User: The target is an ArsR family transcriptional regulator from Betaproteobacteria, possibly just one domain of it, and the design is a 68-residue minibinder.

Target sequence: MITDIDFFNVLSDETRRRMLSLLLTEDELSVCELCHAVDCAQPKVSRHLAKMRQSKLLAVRRDGVWMYYRINPQLPAWAFKIVQLMAQAGESTQLLVRDRNRLLSMPDRPVRETRPTAPTTVTPMQPRVAGNTATVFDAGVRLVR

Starting binder: QEAPLFSFRELDAIMSMGEFDALERLGPEGADDDDALFEAQEEVVDEFAAAHFSPEQRREVMRRMRAQ

What is the site like?

Reply: It spans target helices, strands and loops, mixing nonpolar residues such as V31, V60, V65 and M67 with the basic R47, R53 and R62. The binder meets it mainly through its first helix. Every structure and outcome here is a model's prediction rather than a laboratory measurement. Each variant is made from, and compared with, the best so far, called the working design.

User: Binder E56, in helix 3, has no lasting target contact. Does E56D make the binder bind better?

Reply: No, predicted binding stays about the same. The pose shifts, but the shorter acid finds no partner either.

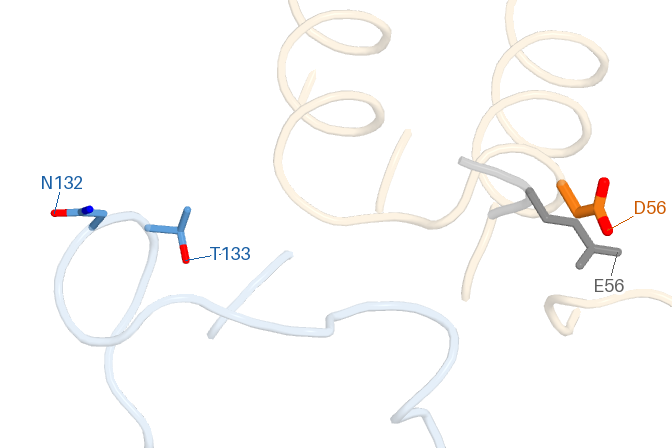
E56D near target N132 and T133, with the old side chain gray, the new one orange and target residues blue. Each close-up shows one of several predicted models, with close polar atoms joined by dashes; a bond that most other predictions lack is treated as absent in the text.

User: In binder helix 1, S16 touches target V31, and F20 lies against target R53, V60 and M67. What is the expected outcome of S16Q+F20M?

Reply: Likely comparable to the working design, which stays. The model cannot place this variant with confidence, so contacts offer no explanation.

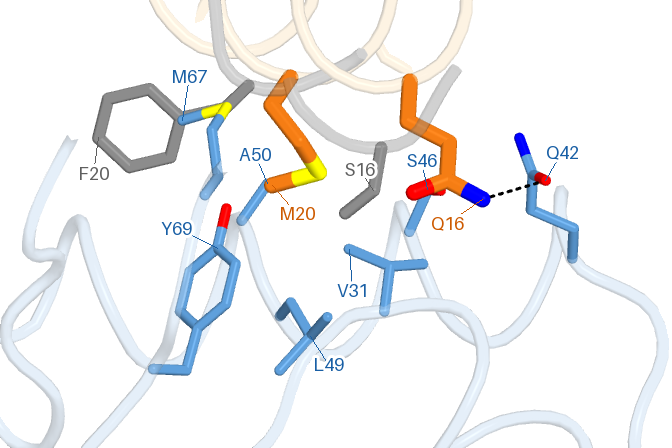
S16Q+F20M amid target V31, Q42, S46, A50 and M67.

User: Binder L23, in the same helix as F20, rests on target A50. Is binding preserved in the F20D+L23E variant?

Reply: No, it's predicted to be reduced. There is no reliable pose to inspect. Acids may be poor substitutes at these largely nonpolar contacts, though the two effects can't be separated.

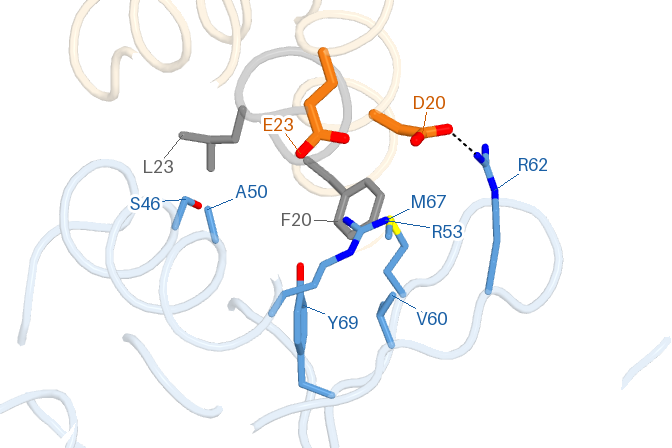
F20D+L23E beside target A50, R53, V60 and M67.

User: Binder L5, in a loop, grazes target V136, while E56 has no regular partner. What does L5E+E56N do to affinity?

Reply: It leaves predicted affinity about where it is. Neither new residue holds a contact, though the pose moves and binder I14 meets target V65. Both positions seem peripheral, and neither edit is kept.

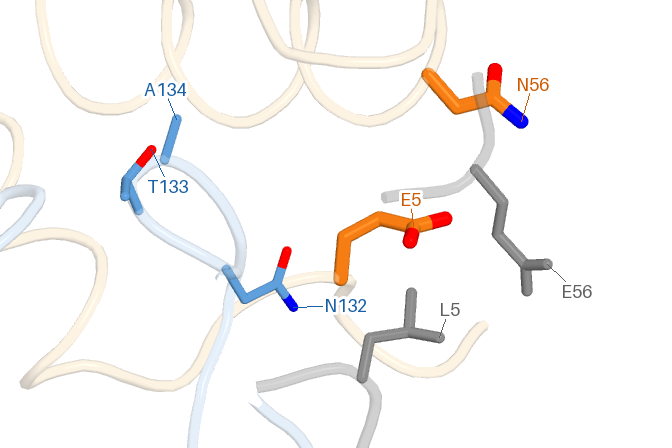
L5E+E56N near target N132, T133 and A134.

User: In binder helix 1, D12 only brushes target Q42, and E19 brushes target P43 and S46. Tighter or looser after D12F+E19Y?

Reply: Tighter, by the prediction, so this becomes the working design. F12 nestles against target V31, C32, C35 and Q42, with a backbone hydrogen bond to Q42, and Y19 lies along target Q42, P43 and S46. As the pose shifts, binder A31 gains a backbone hydrogen bond to target R47, and binder M17 leaves target R62. The rings probably bury surface that the acids leave exposed, but this variant can't divide the credit.

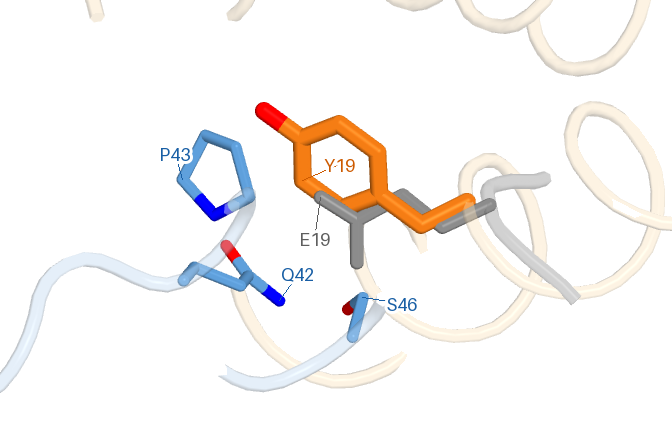
The E19Y edit beside target Q42, P43 and S46.

User: Also in helix 1, binder A13 sits against target V65 and W66, and binder E24 forms a salt bridge with target R53. Does A13T+E24D hurt or help?

Reply: It hurts predicted binding badly, and the pose is uncertain. Branched threonine might crowd a spot suited to alanine, or the shorter aspartate might fall short of the arginine. Either could be responsible.

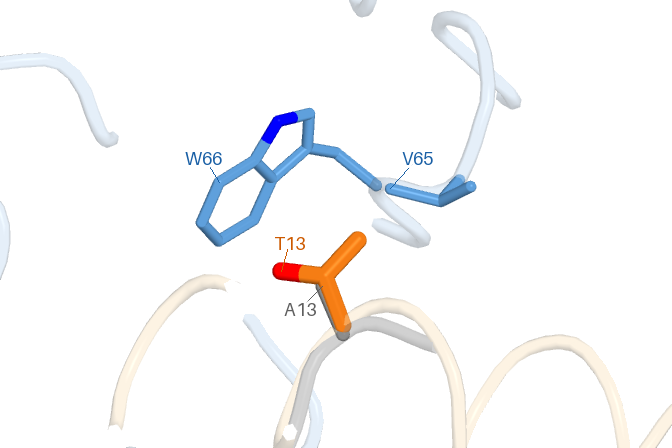
A13T beside target V65 and W66, with the variant laid onto the earlier design's pose.

User: Binder F48, in helix 2, leans on target V65. Does F48M improve binding?

Reply: No, it's predicted to bind far worse, with no dependable pose. Methionine is nonpolar too, so the ring's rigid shape probably matters, either against the target or in bracing the binder's own helices.

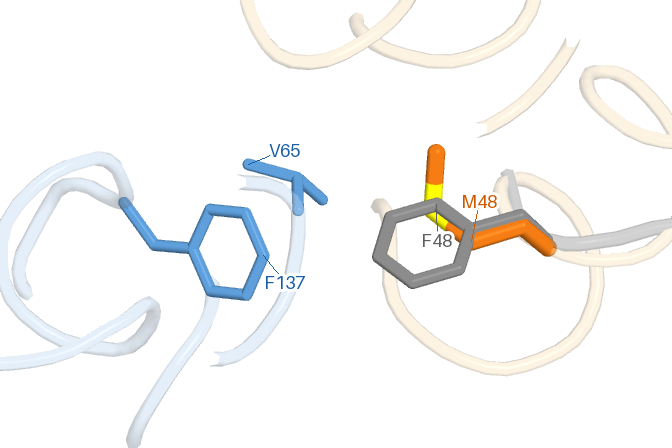
F48M near target V65 and F137, with the variant laid onto the earlier design's pose.

User: Binder Y19 lies along target Q42, P43 and S46. What outcome is expected for Y19Q?

Reply: Likely improved, and the working design takes it on. In an adjusted pose, Q19 gives up target P43, stays against Q42 and S46, and hydrogen-bonds to S46. A neutral amide of this length seems to suit that polar spot.

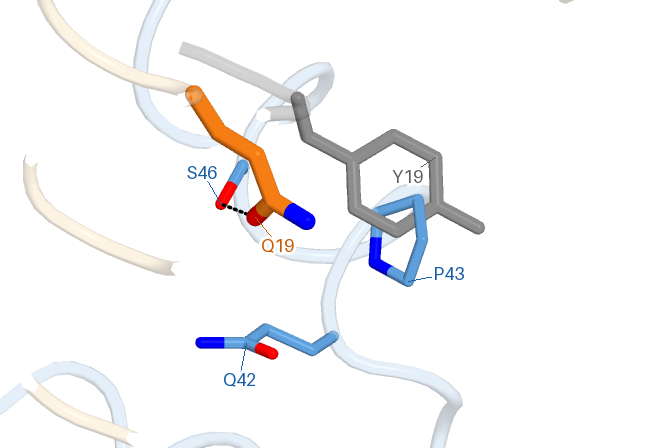
Y19Q beside target Q42, P43 and S46.

User: Alongside Q19 and its bond to target S46, take binder F38 in helix 2, which has no consistent target contact. Does binding survive Q19R+F38L?

Reply: No, the prediction drops sharply. The pose changes, and R19 touches target Q42, P43 and S46 but hydrogen-bonds to Q42 instead of S46. L38 stays clear of the target. Positive charge near target R47 could be unfavorable, or losing the ring could disturb the binder's fold.

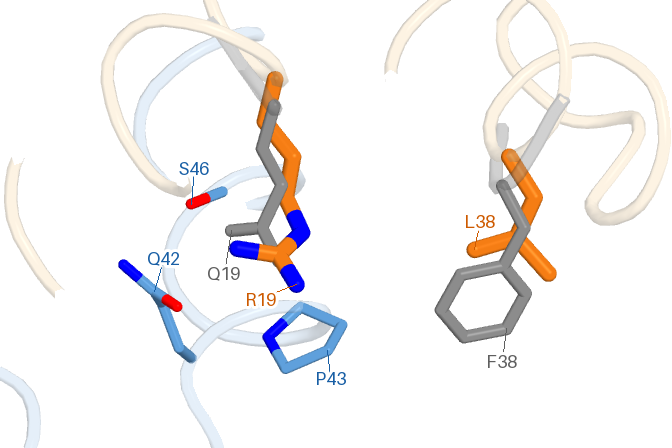
Q19R+F38L with target Q42, P43 and S46.

User: Binder F12 covers target V31, C32, C35 and Q42. What does F12A do to affinity?

Reply: It greatly reduces predicted affinity. A12 keeps the backbone hydrogen bond to target Q42 but otherwise reaches only C32. The pose shifts and binder L37 settles against target R47, without making up the loss. This single edit suggests that the ring's coverage of the nonpolar patch matters well beyond the backbone bond.

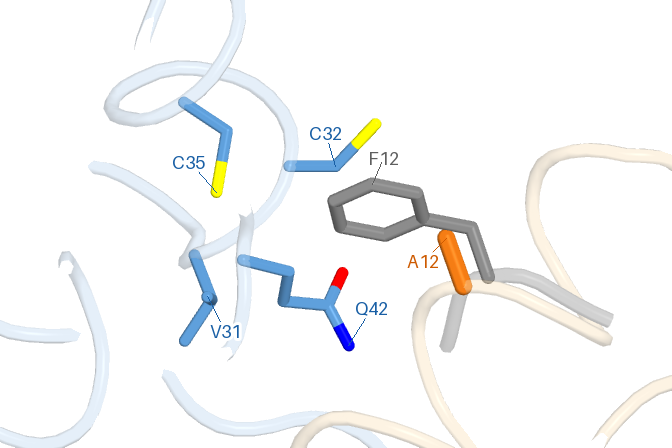
F12A facing target V31, C32, C35 and Q42.

User: In the working design, binder L37 in helix 2 just skims target R47. Tighter or looser with L37Y?

Reply: Much tighter in the model, so Y37 joins the working design. It lies against target P43 and R47 and hydrogen-bonds to the backbone of P43. The pose shift also brings binder F38 onto target P43. Tyrosine probably fits because it offers both a flat face for proline and arginine and a hydroxyl for the backbone.

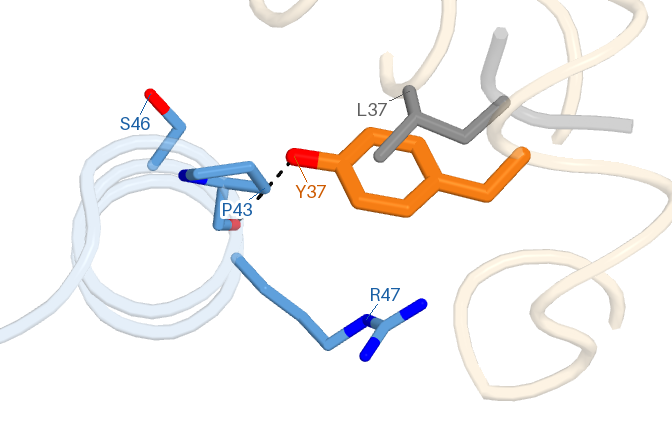
L37Y beside target P43, S46 and R47.

User: Binder E60, in helix 3, makes no persistent target contact. Say whether E60Y hurts or helps.

Reply: Neither, as predicted, and it isn't kept. The pose moves, but Y60 also stays off the target, so the ring presumably has nothing to cover.

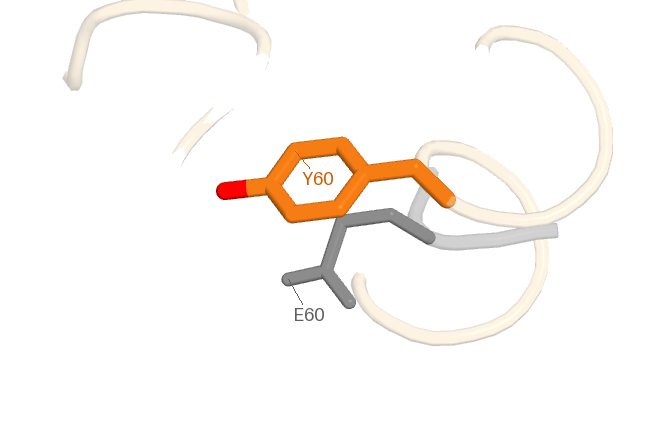
E60Y, with no target residue close enough to be drawn.

User: Binder Q19 touches target Q42 and hydrogen-bonds to S46, while binder E42, in helix 2, has no steady partner. Does Q19Y+E42Y bind better?

Reply: No, computed binding is about the same, so the working design stands. Y19 trades the hydrogen bond for contact with target P43, and Y42 finds no partner. With the pose shifted, binder S16 hydrogen-bonds to target Q42, which may compensate. Glutamine's earlier edge over tyrosine thus seems to depend on the surrounding design.

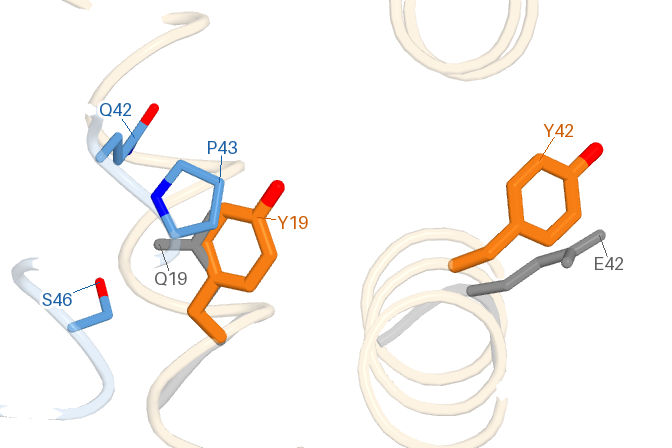
Q19Y+E42Y with target Q42, P43 and S46.

User: Starting again from Q19 and its contacts with target Q42 and S46, what is expected of Q19D?

Reply: Likely impaired, and severely. D19 hydrogen-bonds to both target Q42 and S46, and binder M15 gains a backbone bond to Q42. However, binder Y37 loses its bond to the target P43 backbone, and binder M17 leaves target M67. The short, charged side chain may be costly to bury and may form its bonds at the expense of better contacts nearby.

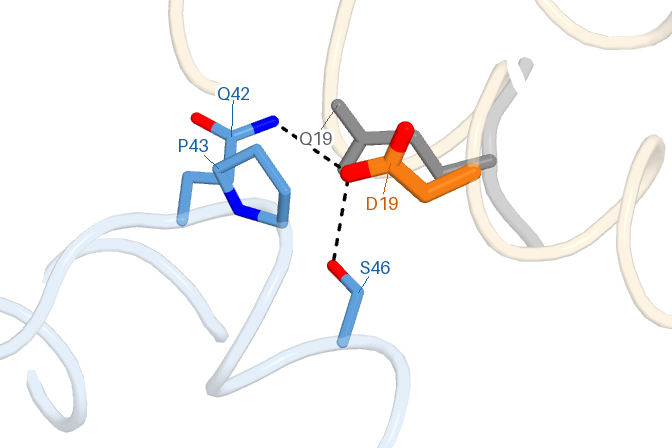
Q19D beside target Q42, P43 and S46.

User: Binder F20 still lies against target R53, V60 and M67. Is binding preserved with F20D alone?

Reply: No, predicted binding falls steeply, and the model gives no trustworthy placement. Even with an arginine nearby, a small acid apparently can't replace nonpolar bulk. That fits the earlier variants, where the one with methionine holds level and the one with aspartate falls.

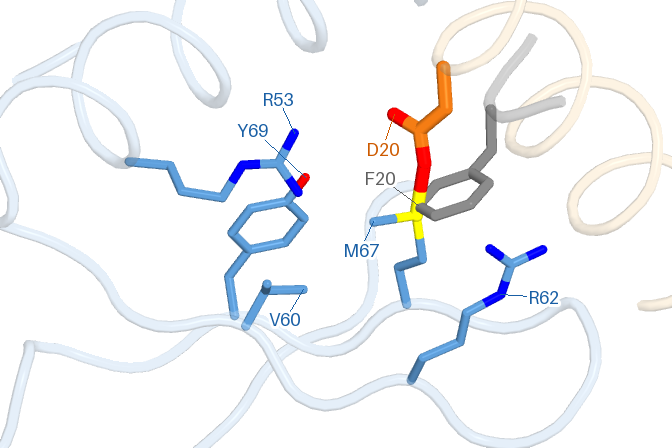
F20D facing target R53, V60, R62, M67 and Y69.

User: Binder S16 now lightly touches target V31, Q42 and M67, and Q19 bonds to target S46. What does S16A+Q19K do to affinity?

Reply: It reduces expected affinity a great deal and leaves the pose unresolved. Lysine would fit the poor showing of other charged replacements for Q19, but loss of the serine hydroxyl could also contribute.

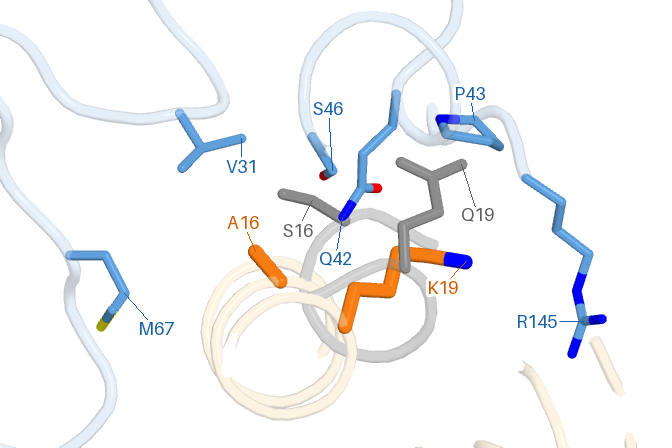
S16A+Q19K amid target V31, Q42, P43, S46 and M67.

User: Binder E10, in helix 1, rests against target F137. Tighter or looser after E10R?

Reply: Looser, according to the model. In the altered pose, R10 is off target F137 and only grazes W66. The lost contact may explain it, as may reversing a charge that faces an arginine-rich target.

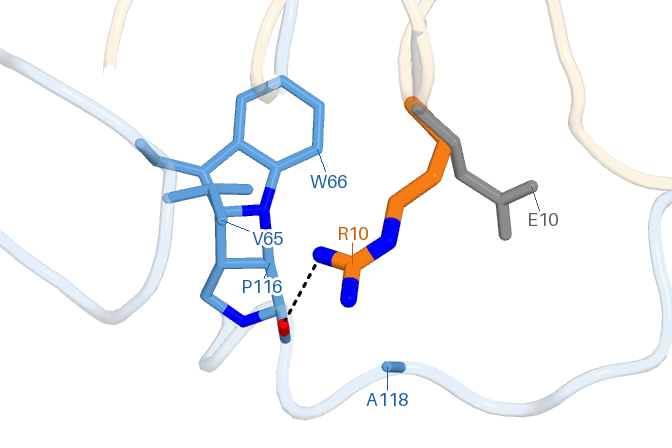
E10R near target V65 and W66, with the old binder laid onto the new pose.

User: Binder A40 and A51, both in helix 2, have no stable target contacts. Does A40V+A51R hurt or help?

Reply: Neither, in the prediction, so it isn't carried forward. V40 and R51 likewise find no lasting partner. Binder R9 picks up target P110, to no evident benefit.

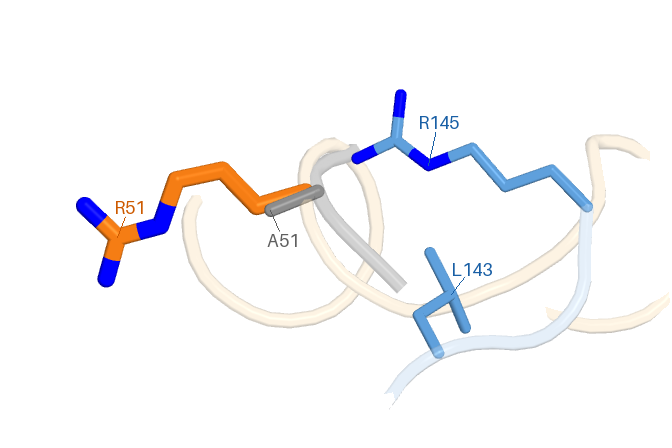
A51R near target L143 and R145.

User: Which design comes out best overall?

Reply: The one carrying D12F+E19Q+L37Y relative to the start. It is predicted to bind far better than the starting binder, with a confidently modelled interface.

Final binder: QEAPLFSFRELFAIMSMGQFDALERLGPEGADDDDAYFEAQEEVVDEFAAAHFSPEQRREVMRRMRAQ

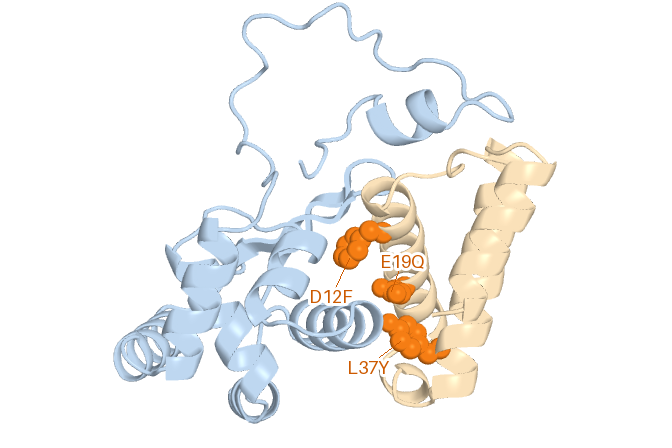
The whole final complex, with the target pale blue, the binder pale orange and side chains that differ from the start as orange spheres.

User: So what does this target want from a binder?

Reply: The predictions favor aromatic side chains at particular binder positions: F12 over target V31, C32 and C35, F20 against target R53, V60 and M67, F48 at target V65 and V136, and Y37 against target P43 and R47, bonding to the P43 backbone. At binder position 19 they favor a neutral residue, with glutamine reaching target S46 and tyrosine a possible alternative. They also favor keeping binder E10 against target F137.

In the final model, binder acids pair with the target's basic residues: D21 with R62, E24 with R53, D32 with K51 and D34 with R47. None is tested alone, nor is the small binder A13 against target V65, W66 and F137, so retaining them is the cautious choice.

The predictions argue against alanine at binder position 12, a charge at 19, an acid at 20, arginine at 10 and methionine at 48. Edits at binder positions that stay off the target, such as 40, 51, 56 and 60, bring no predicted gain.